# Fitting a minibinder to a RiboL-PSP-HEPN domain

How do you cover a greasy surface that has charges scattered along its edges? This mostly helical site poses that problem: a binder must shield hydrocarbon from water without stranding charged groups or crowding its partner. The target is a RiboL-PSP-HEPN domain-containing protein from Gammaproteobacteria, and the binder is a 71-residue design with three helices.

Target sequence: MTDYIKLVEKLDSDLESIGKLLLHNQRNSALENAYVRTFFSTVEGFMYAFRQEAIASKDFEKIFDLAEQAKLKERQFDKLRQVIKKESNHLRFKESVKFSCKCLAKARGVEPKDLGFIGVGWDNFLAANDIRDQLTHPKLIEDLTLDVQTFEKIIKAKVWFKEQVLQQLVV

Starting binder sequence: MKKKEISMWLEYRIEEVEEEEERVKKKARSYERRMARGSKNGNDHFYLLDVFVLRFIFSFDALLLLMLRLN

In silico complex, binder last:
């Protein structure tokens, strides 16, 4: 089993474990915060796995132009010289999710436009990730507080991602 | 009484989710064994990654939403 498969297995297993604790216990702020952080770490892990799958695809060099190949490998691209540079170019969350999903779709013959990245669901997903950022870089005690409506937004963002993006990619 | 009924429903739903996750996990292990032996099924376009994507898809999000509304 490849290293990126082991990565996503571990992340999803950890998320499942936290979710089960949430189901079996009274509301617990520490568990809710851990769930939010682990959820978005799991998303990022799957985005990495999707890029590795695209790189490993049969016709990688035919499917993706050099700029796309560089971005999949997280490398800088020199447009003038048309070369992939050794220097890194790490994707921010928004671009990482959208680009990685579209590249996997392209590698699998799924139309990238059919993914649900246009619309309010995508905006809500990004807003949910901003909540994770707030939990990770808190400045006030209020930044660590998740009310019921806020945690519900996280779960609804997960449901949207599963239904409108991931289901289209799994053949 | 009402709390007891809700608790029984949650346990039943959690069991359903866990059973589905075990089915997906079994498929992943079977797929890994076939790949290790060099599967001879030329038309089998099974992606090992998708087993774990499916497990993520079939999580208990509906139960978590219900739990939030009961609190």
């Amino acid at each position: 089993m490849t290293d990126y498969i082991k990565l996503v297995e571990k992340l999803d297993s950890d998320l499942e474990s936290i979710g089960k604790l949430l189901l079996h216990n009274q509301r617990n702020s520490a568990l809710e915060n851990a769930y939010v952080r682990t959820f978005f770490s799991t998303v990022e892990g799957f985005m990495y796995a999707f890029r590795q799958e695209a790189i490993a695809s049969k016709d990688f060099e035919k499917i993706f132009d050099l700029a796309e190949q560089a971005k999949l490998k997280e490398r800088q691209f020199d447009k003038l010289r048309q070369v992939i540079k050794k220097e890194s170019n790490h994707l921010r969350f928004k671009e990482s999710v959208k680009f990685s999903c579209k590249c996997l779709a392209k590698a699998r013959g799924v139309e990238p436009k059919d993914l649900g990245f246009i619309g309010v669901g995508w905006d809500n997903f990004l807003a949910a990730n901003d909540i994770r950022d707030q939990l990770t870089h808190p400045k006030l005690i209020e930044d660590l507080t998740l009310d019921v409506q806020t945690f519900e937004k996280i779960i609804k963002a997960k449901v949207w991602f599963k239904e409108q993006v991931l289901q289209q990619l799994v053949v | 009484m009402k709390k007891k009924e809700i608790s029984m429903w949650l346990e039943y739903r959690i069991e359903e989710v866990e059973e589905e996750e075990e089915r997906v996990k079994k498929k992943a292990r079977s797929y890994e064994r076939r790949m290790a032996r060099g599967s001879k099924n030329g038309n089998d376009h099974f992606y090992l990654l998708d087993v774990f994507v499916l497990r993520f898809i079939f999580s208990f999000d509906a139960l978590l939403l219900l739990m939030l509304r009961l609190n």

Every structure and binding outcome here is a computational prediction, not an assay result. Each mutant is built from and compared with the parent sequence, meaning the best design so far.

## 1. Binder positions 14 and 50

If we make I14S and D50Y, do we lose predicted affinity? Yes, it falls, and the parent sequence stays.

In the parent sequence, I14 on helix 1 rests against target L23, while D50 on helix 2 pairs with target R108 and touches target V170. Serine offers less nonpolar surface, and tyrosine replaces a charge with a bulky ring. Either could matter, but the mutant cannot be placed reliably on the target.

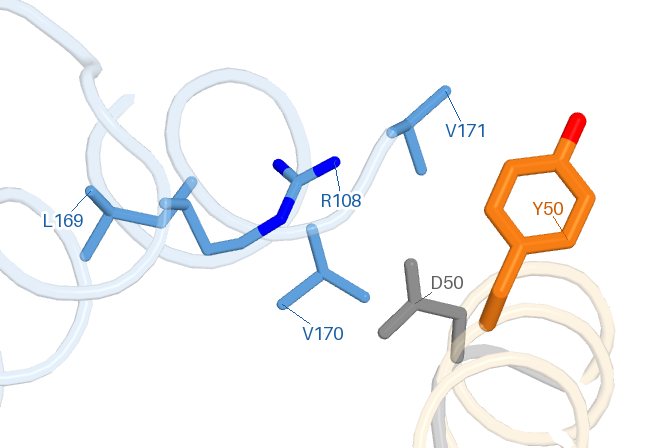
D50Y near target R108, V170 and V171, with the old side chain gray, the new one orange and target residues blue. The close-ups each come from a single predicted structure, whose polar contacts are dashed; some don't hold up in repeat predictions, and the text doesn't count them.

## 2. Binder positions 49 and 50

If L49F and D50A were made, would you expect a stronger or weaker binder? Weaker, by prediction, so neither is kept.

L49 on helix 2 nestles among target I5, F46, A49, F50 and E53. A rigid phenyl ring may fit poorly there, while alanine gives up the salt bridge to target R108. With two mutations and no trustworthy model of the complex, the cause remains open.

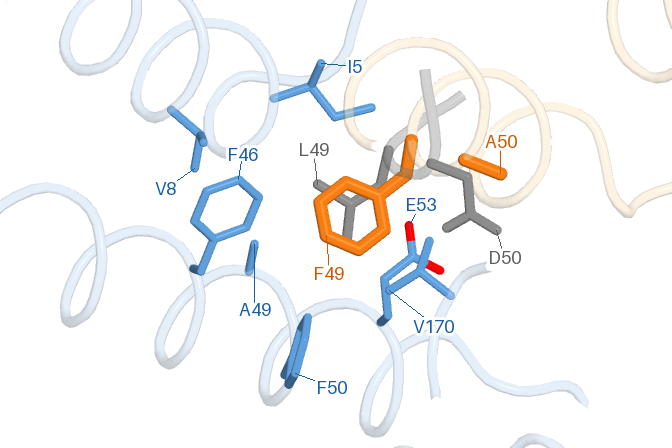
L49F and D50A with target I5, F46, A49, F50, E53 and V170.

## 3. Binder positions 50 and 52

Would D50E with F52H be considered an affinity-maturing change? No, predicted affinity stays about flat, and the parent sequence stands.

The longer E50 still touches target V170 but no longer pairs with target R108. On the same helix, F52 lies against target M1, I5 and E9, whereas histidine meets target V8, E9 and F46. Neither the salt bridge nor the phenyl ring appears essential, although new contacts from binder F46 may compensate.

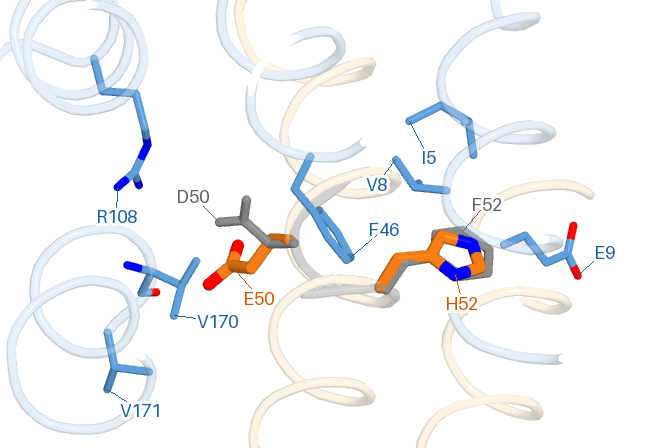
D50E and F52H with target I5, V8, E9, F46, R108 and V170.

## 4. Binder positions 47 and 52

What is the predicted binding consequence of Y47N with F52S? Negligible. Neither mutation is carried forward.

Y47 on helix 2 leans on target R108 and V171; asparagine instead hydrogen-bonds to target E53. S52 hydrogen-bonds to target E9 and touches target F46. Small polar side chains suit these acidic neighbours, and their bonds, along with new salt bridges elsewhere, may offset the loss of two rings.

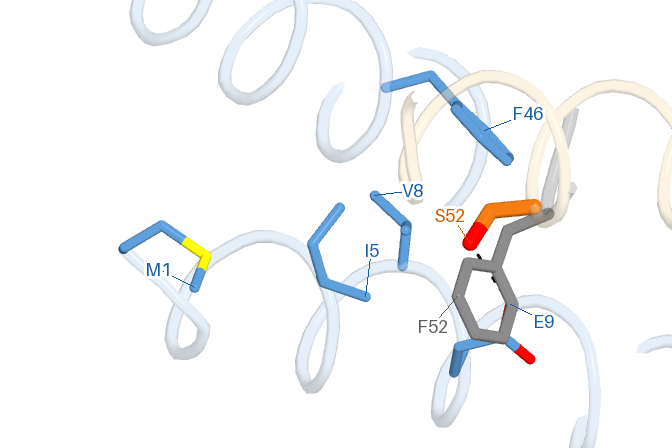
F52S with target M1, I5, V8, E9 and F46.

## 5. Binder positions 47 and 60

Should Y47Q with F60P be considered a downgrade? No, it is essentially a lateral move in predicted binding, and the parent sequence is retained.

Q47 only grazes target E53 and R108. F60, in the loop between helices 2 and 3, covers target G19, K20 and L23, while proline just brushes L23. The contacts do not explain why so much packing can be lost at so little cost.

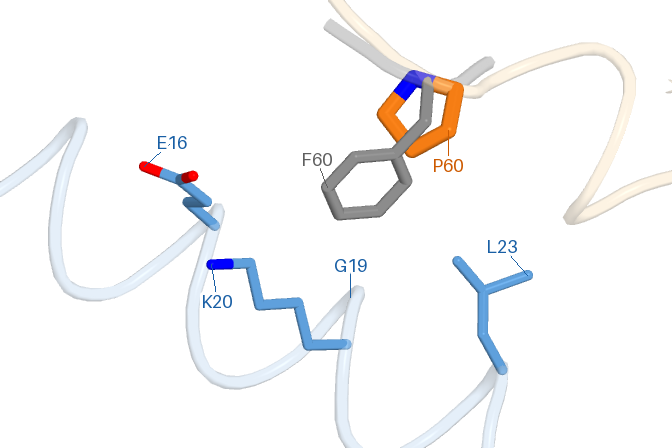
F60P with target E16, G19, K20 and L23.

## 6. Binder positions 21 and 64

If we make E21K and L64I, do we lose predicted affinity? No, we gain it, and this mutant becomes the parent sequence.

E21 on helix 1 sits near target E16, where like charges repel. Lysine turns that encounter into a salt bridge. I64 on helix 3 keeps leucine's partners, target L23, Y35 and I155, and binder E11 gains a hydrogen bond to target H24. Charge reversal is the more obvious explanation, but neither mutation is tested alone.

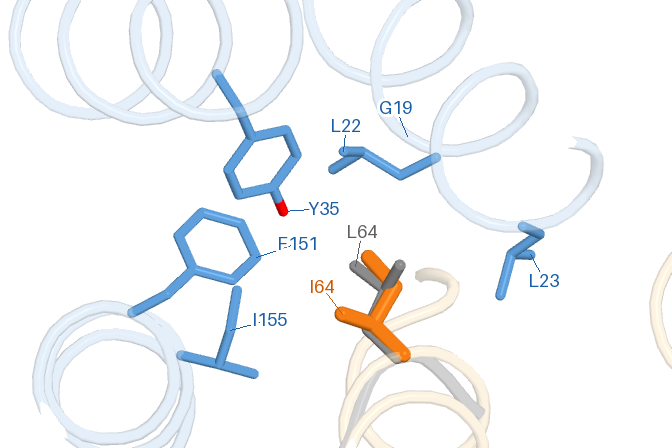
L64I with target L22, L23, Y35, F151 and I155.

## 7. Binder positions 18 and 68

If E18D and L68R were made, would you expect a stronger or weaker binder? The prediction is weaker, so both are dropped.

E18 on helix 1 forms a salt bridge with target K20, despite lying near target E16. L68 on helix 3 rests on target F151 and E152. Neither replacement holds a steady contact. Aspartate may be too short to reach the lysine, and arginine may prefer water to the aromatic surface.

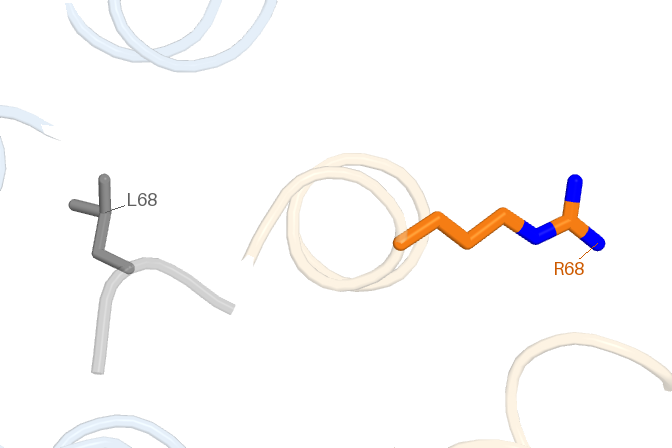
L68R, with the old binder laid onto the new pose and no target residue close enough to draw.

## 8. Binder positions 53 and 68

Would V53S with L68R count as affinity maturation? No, it severely erodes predicted affinity, and the parent sequence stays.

V53 on helix 2 sits in a hydrophobic cluster of target F46, F50, L166 and V170, where a hydroxyl would find few partners. L68R also removes the leucine lying on target F151. Making both patches more polar plausibly explains the decline, though no dependable bound structure emerges to check this against.

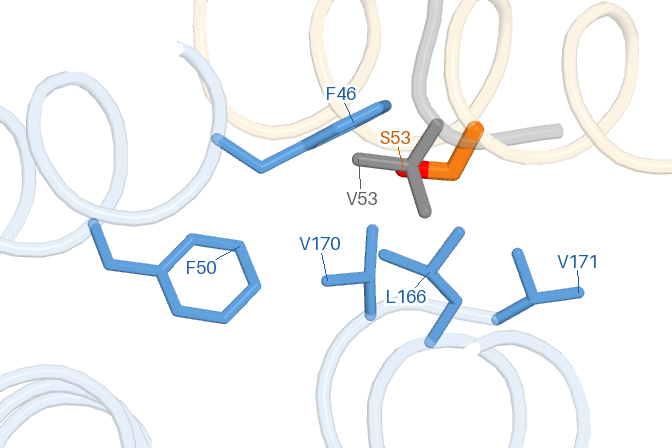
V53S with target F46, F50, L166, V170 and V171.

## 9. Binder positions 48 and 61

How would you sum up the predicted binding consequence of L48Y with D61E? A steep decline. Neither is kept.

L48 on helix 2 touches target I5. D61 on helix 3 lies against target I155 and V159 and forms salt bridges with target K158 and K162. Glutamate preserves the charge but adds a carbon, which could misplace the carboxylate; tyrosine could crowd target I5. The mutant's placement is too uncertain to tell.

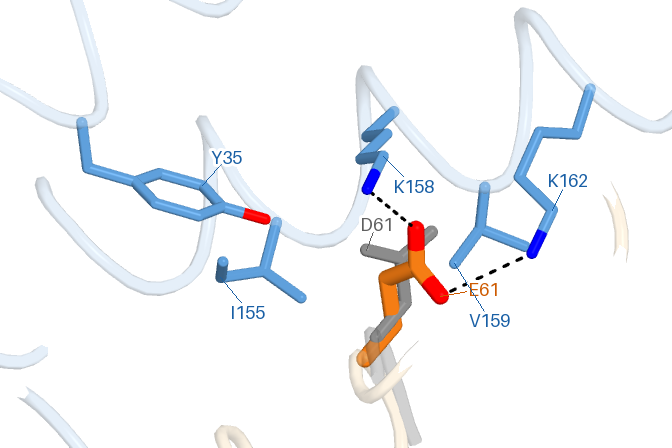
D61E with target Y35, I155, K158, V159 and K162.

## 10. Binder position 11

We would like to know whether E11M is a downgrade from the parent sequence. Yes, predicted binding weakens, so E11 remains.

E11 on helix 1 lies against target H24 and hydrogen-bonds to it. Methionine is similarly long and flexible, but accepts hydrogen bonds poorly and finds no lasting partner. Because this mutation comes alone, it suggests that the polar contact is worth keeping.

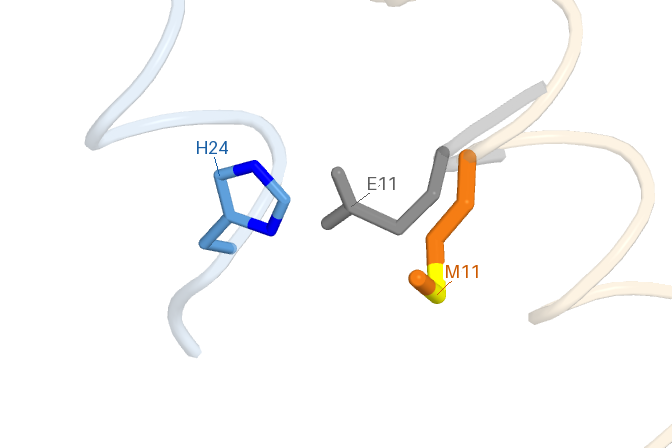
E11M beside target H24.

## 11. Binder positions 50 and 69

If we make D50H and R69K, does predicted affinity drop? No, it rises, and both join the parent sequence.

H50 trades aspartate's salt bridge with target R108 for a hydrogen bond to the backbone of target V170 and packing against V171. On helix 3, R69 sits near the like-charged target K156, whereas K69 only skims target E152. Either a better fit at the target's tail or reduced repulsion could contribute. Meanwhile, binder K21 switches its salt bridge from target E16 to D12.

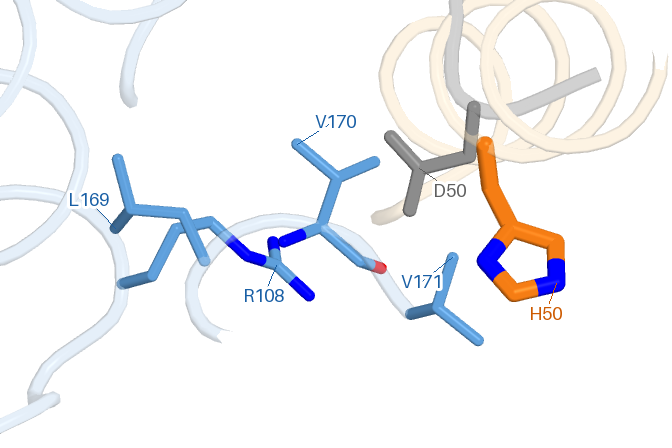
D50H with target R108, L169, V170 and V171.

## 12. Binder positions 53 and 65

If V53I and L65M were made, would you call the modelled binder stronger or weaker? Weaker, and the parent sequence stands.

I53 keeps valine's contacts with target F46, L166 and V170 and adds F50. M65 on helix 3 keeps leucine's contacts with target E152 and I155 and adds K156. However, binder H50 and L54 lose touch with target V171. Extra bulk may displace neighbours, but the contacts offer no clear explanation.

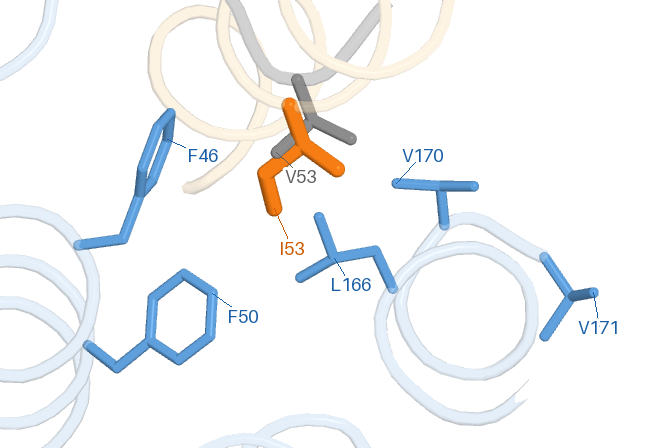
V53I with target F46, F50, L166, V170 and V171.

## 13. Binder position 55

Would R55H be considered an affinity-maturing change? Yes, predicted affinity improves, and H55 is carried forward.

R55 on helix 2 forms a salt bridge with target D12; histidine hydrogen-bonds to the same residue. Binder L49 regains contact with target F46, while binder K21 loses its salt bridge and H50 its backbone hydrogen bond. The gain belongs to this one mutation, though its mechanism is uncertain. Perhaps the shorter side chain lets the helix settle more comfortably.

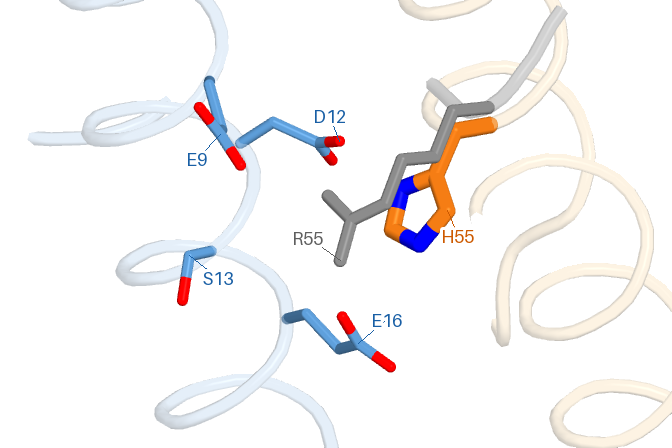
R55H with target E9, D12, S13 and E16.

## 14. Binder positions 50 and 52

What is the predicted binding consequence of H50A with F52V? Improvement. This mutant becomes the parent sequence.

Histidine covers target V170 and V171, while alanine scarcely reaches V170. Valine leaves phenylalanine's contacts with target M1 and I5, keeps E9 and adds V8. Binder L49 gains contact with target A49, so smaller neighbours may help it seat. The mutations share the credit, but the result suggests that A50 is not by itself the problem in mutant 2.

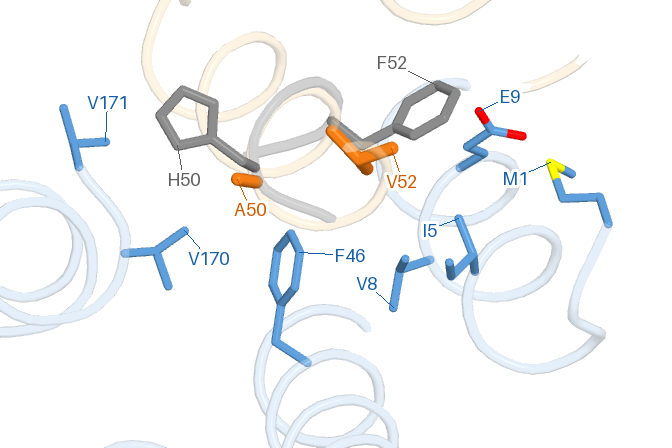
H50A and F52V with target I5, V8, E9, F46, V170 and V171.

## 15. Binder position 61

Should D61Q be considered a downgrade? Yes, a large one in predicted binding, so D61 stays.

Neutral glutamine loses the salt bridges to target K158 and K162 and makes no stable contact in their place. The binder shifts, and helix 1 loses contacts with target L23 and H24. One mutation is enough to do this, suggesting that the aspartate helps position the whole binder.

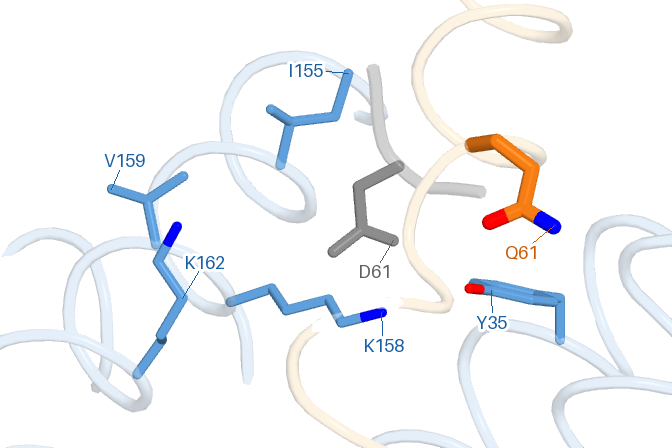
D61Q with target Y35, I155, K158, V159 and K162.

## 16. Binder positions 32 and 61

If we make E32N and D61N, do we lose predicted affinity? Yes, it falls sharply, and neither is kept.

E32N removes a helix 1 charge near the like-charged target E9, which seems harmless. D61N preserves aspartate's size but not its charge. Neither asparagine holds a steady contact, and the binder shifts again. The resemblance to D61Q points to the lost pairing with target K158 and K162, though E32N may contribute.

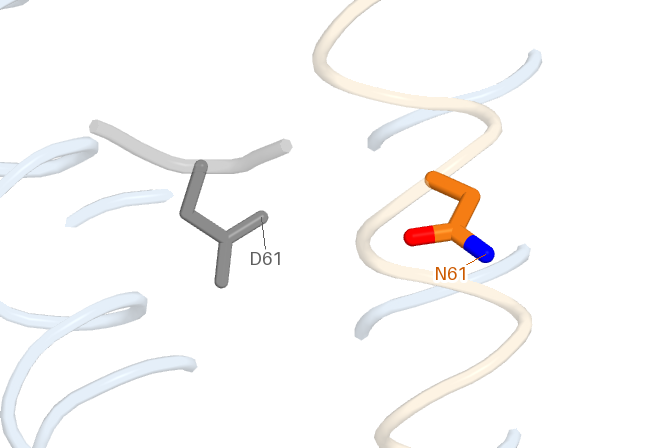
D61N, with the old binder laid onto the new pose and no target residue near enough to draw.

## 17. Binder positions 45 and 53

If H45Y and V53S were made, would you expect a stronger or weaker binder? Weaker, as modelled, so the parent sequence is unchanged.

H45 on helix 2 hydrogen-bonds to target E53; tyrosine instead lies against target M1 and T2. S53 still touches target L166 and V170 but loses valine's contact with F46. Binder L49 also slips from target A49 and E53. Both the lost bond and the thinner hydrophobic packing are plausible causes.

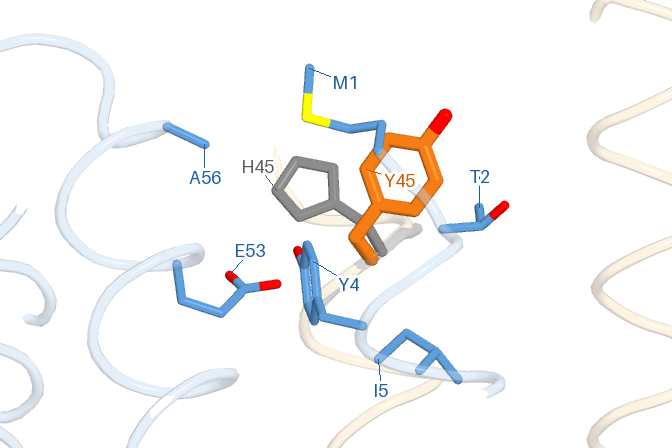
H45Y with target M1, T2, Y4, I5, E53 and A56.

## What this target wants from a binder

The best design is mutant 14, which differs from the start by E21K, D50A, F52V, R55H, L64I and R69K. It is predicted to bind far better than the starting design, with a confidently modelled interface.

Final binder sequence: MKKKEISMWLEYRIEEVEEEKERVKKKARSYERRMARGSKNGNDHFYLLAVVVLHFIFSFDALILLMLKLN

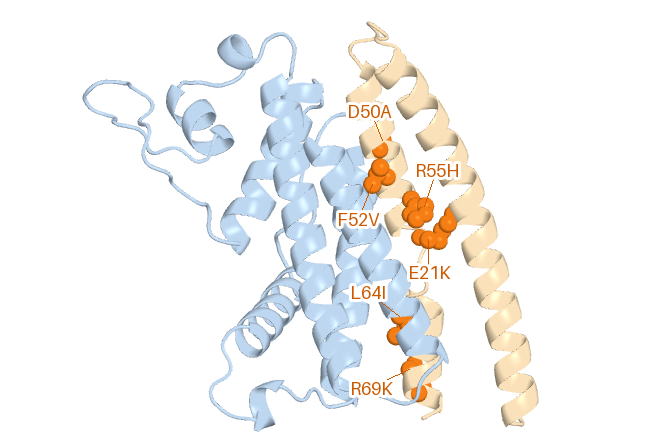
The final complex, with the target pale blue, the binder pale orange and side chains that differ from the start as orange spheres.

The predictions favor a hydrophobic centre, with binder L49, V53 and F56 gathered around target F46. F56 is never mutated, so its role is inferred from its extensive contacts. Binder I14, I64, L65 and L68 extend the nonpolar coverage over target L23, Y35, F151 and I155.

Among polar contacts, the predictions most strongly favor aspartate at binder position 61, facing target K158 and K162. They also favor E11 against target H24 and histidine over arginine at 55, beside target D12. With less certainty, because the mutations come in pairs, they favor lysine at 21 near target E16, retaining H45 against target E53, and small side chains at 50 and 52. Binder positions 47 and 60 appear tolerant.

The modelled results argue against neutralizing D61 and, more tentatively, against lengthening it, enlarging L49, making V53 polar or larger, or putting arginine at 68.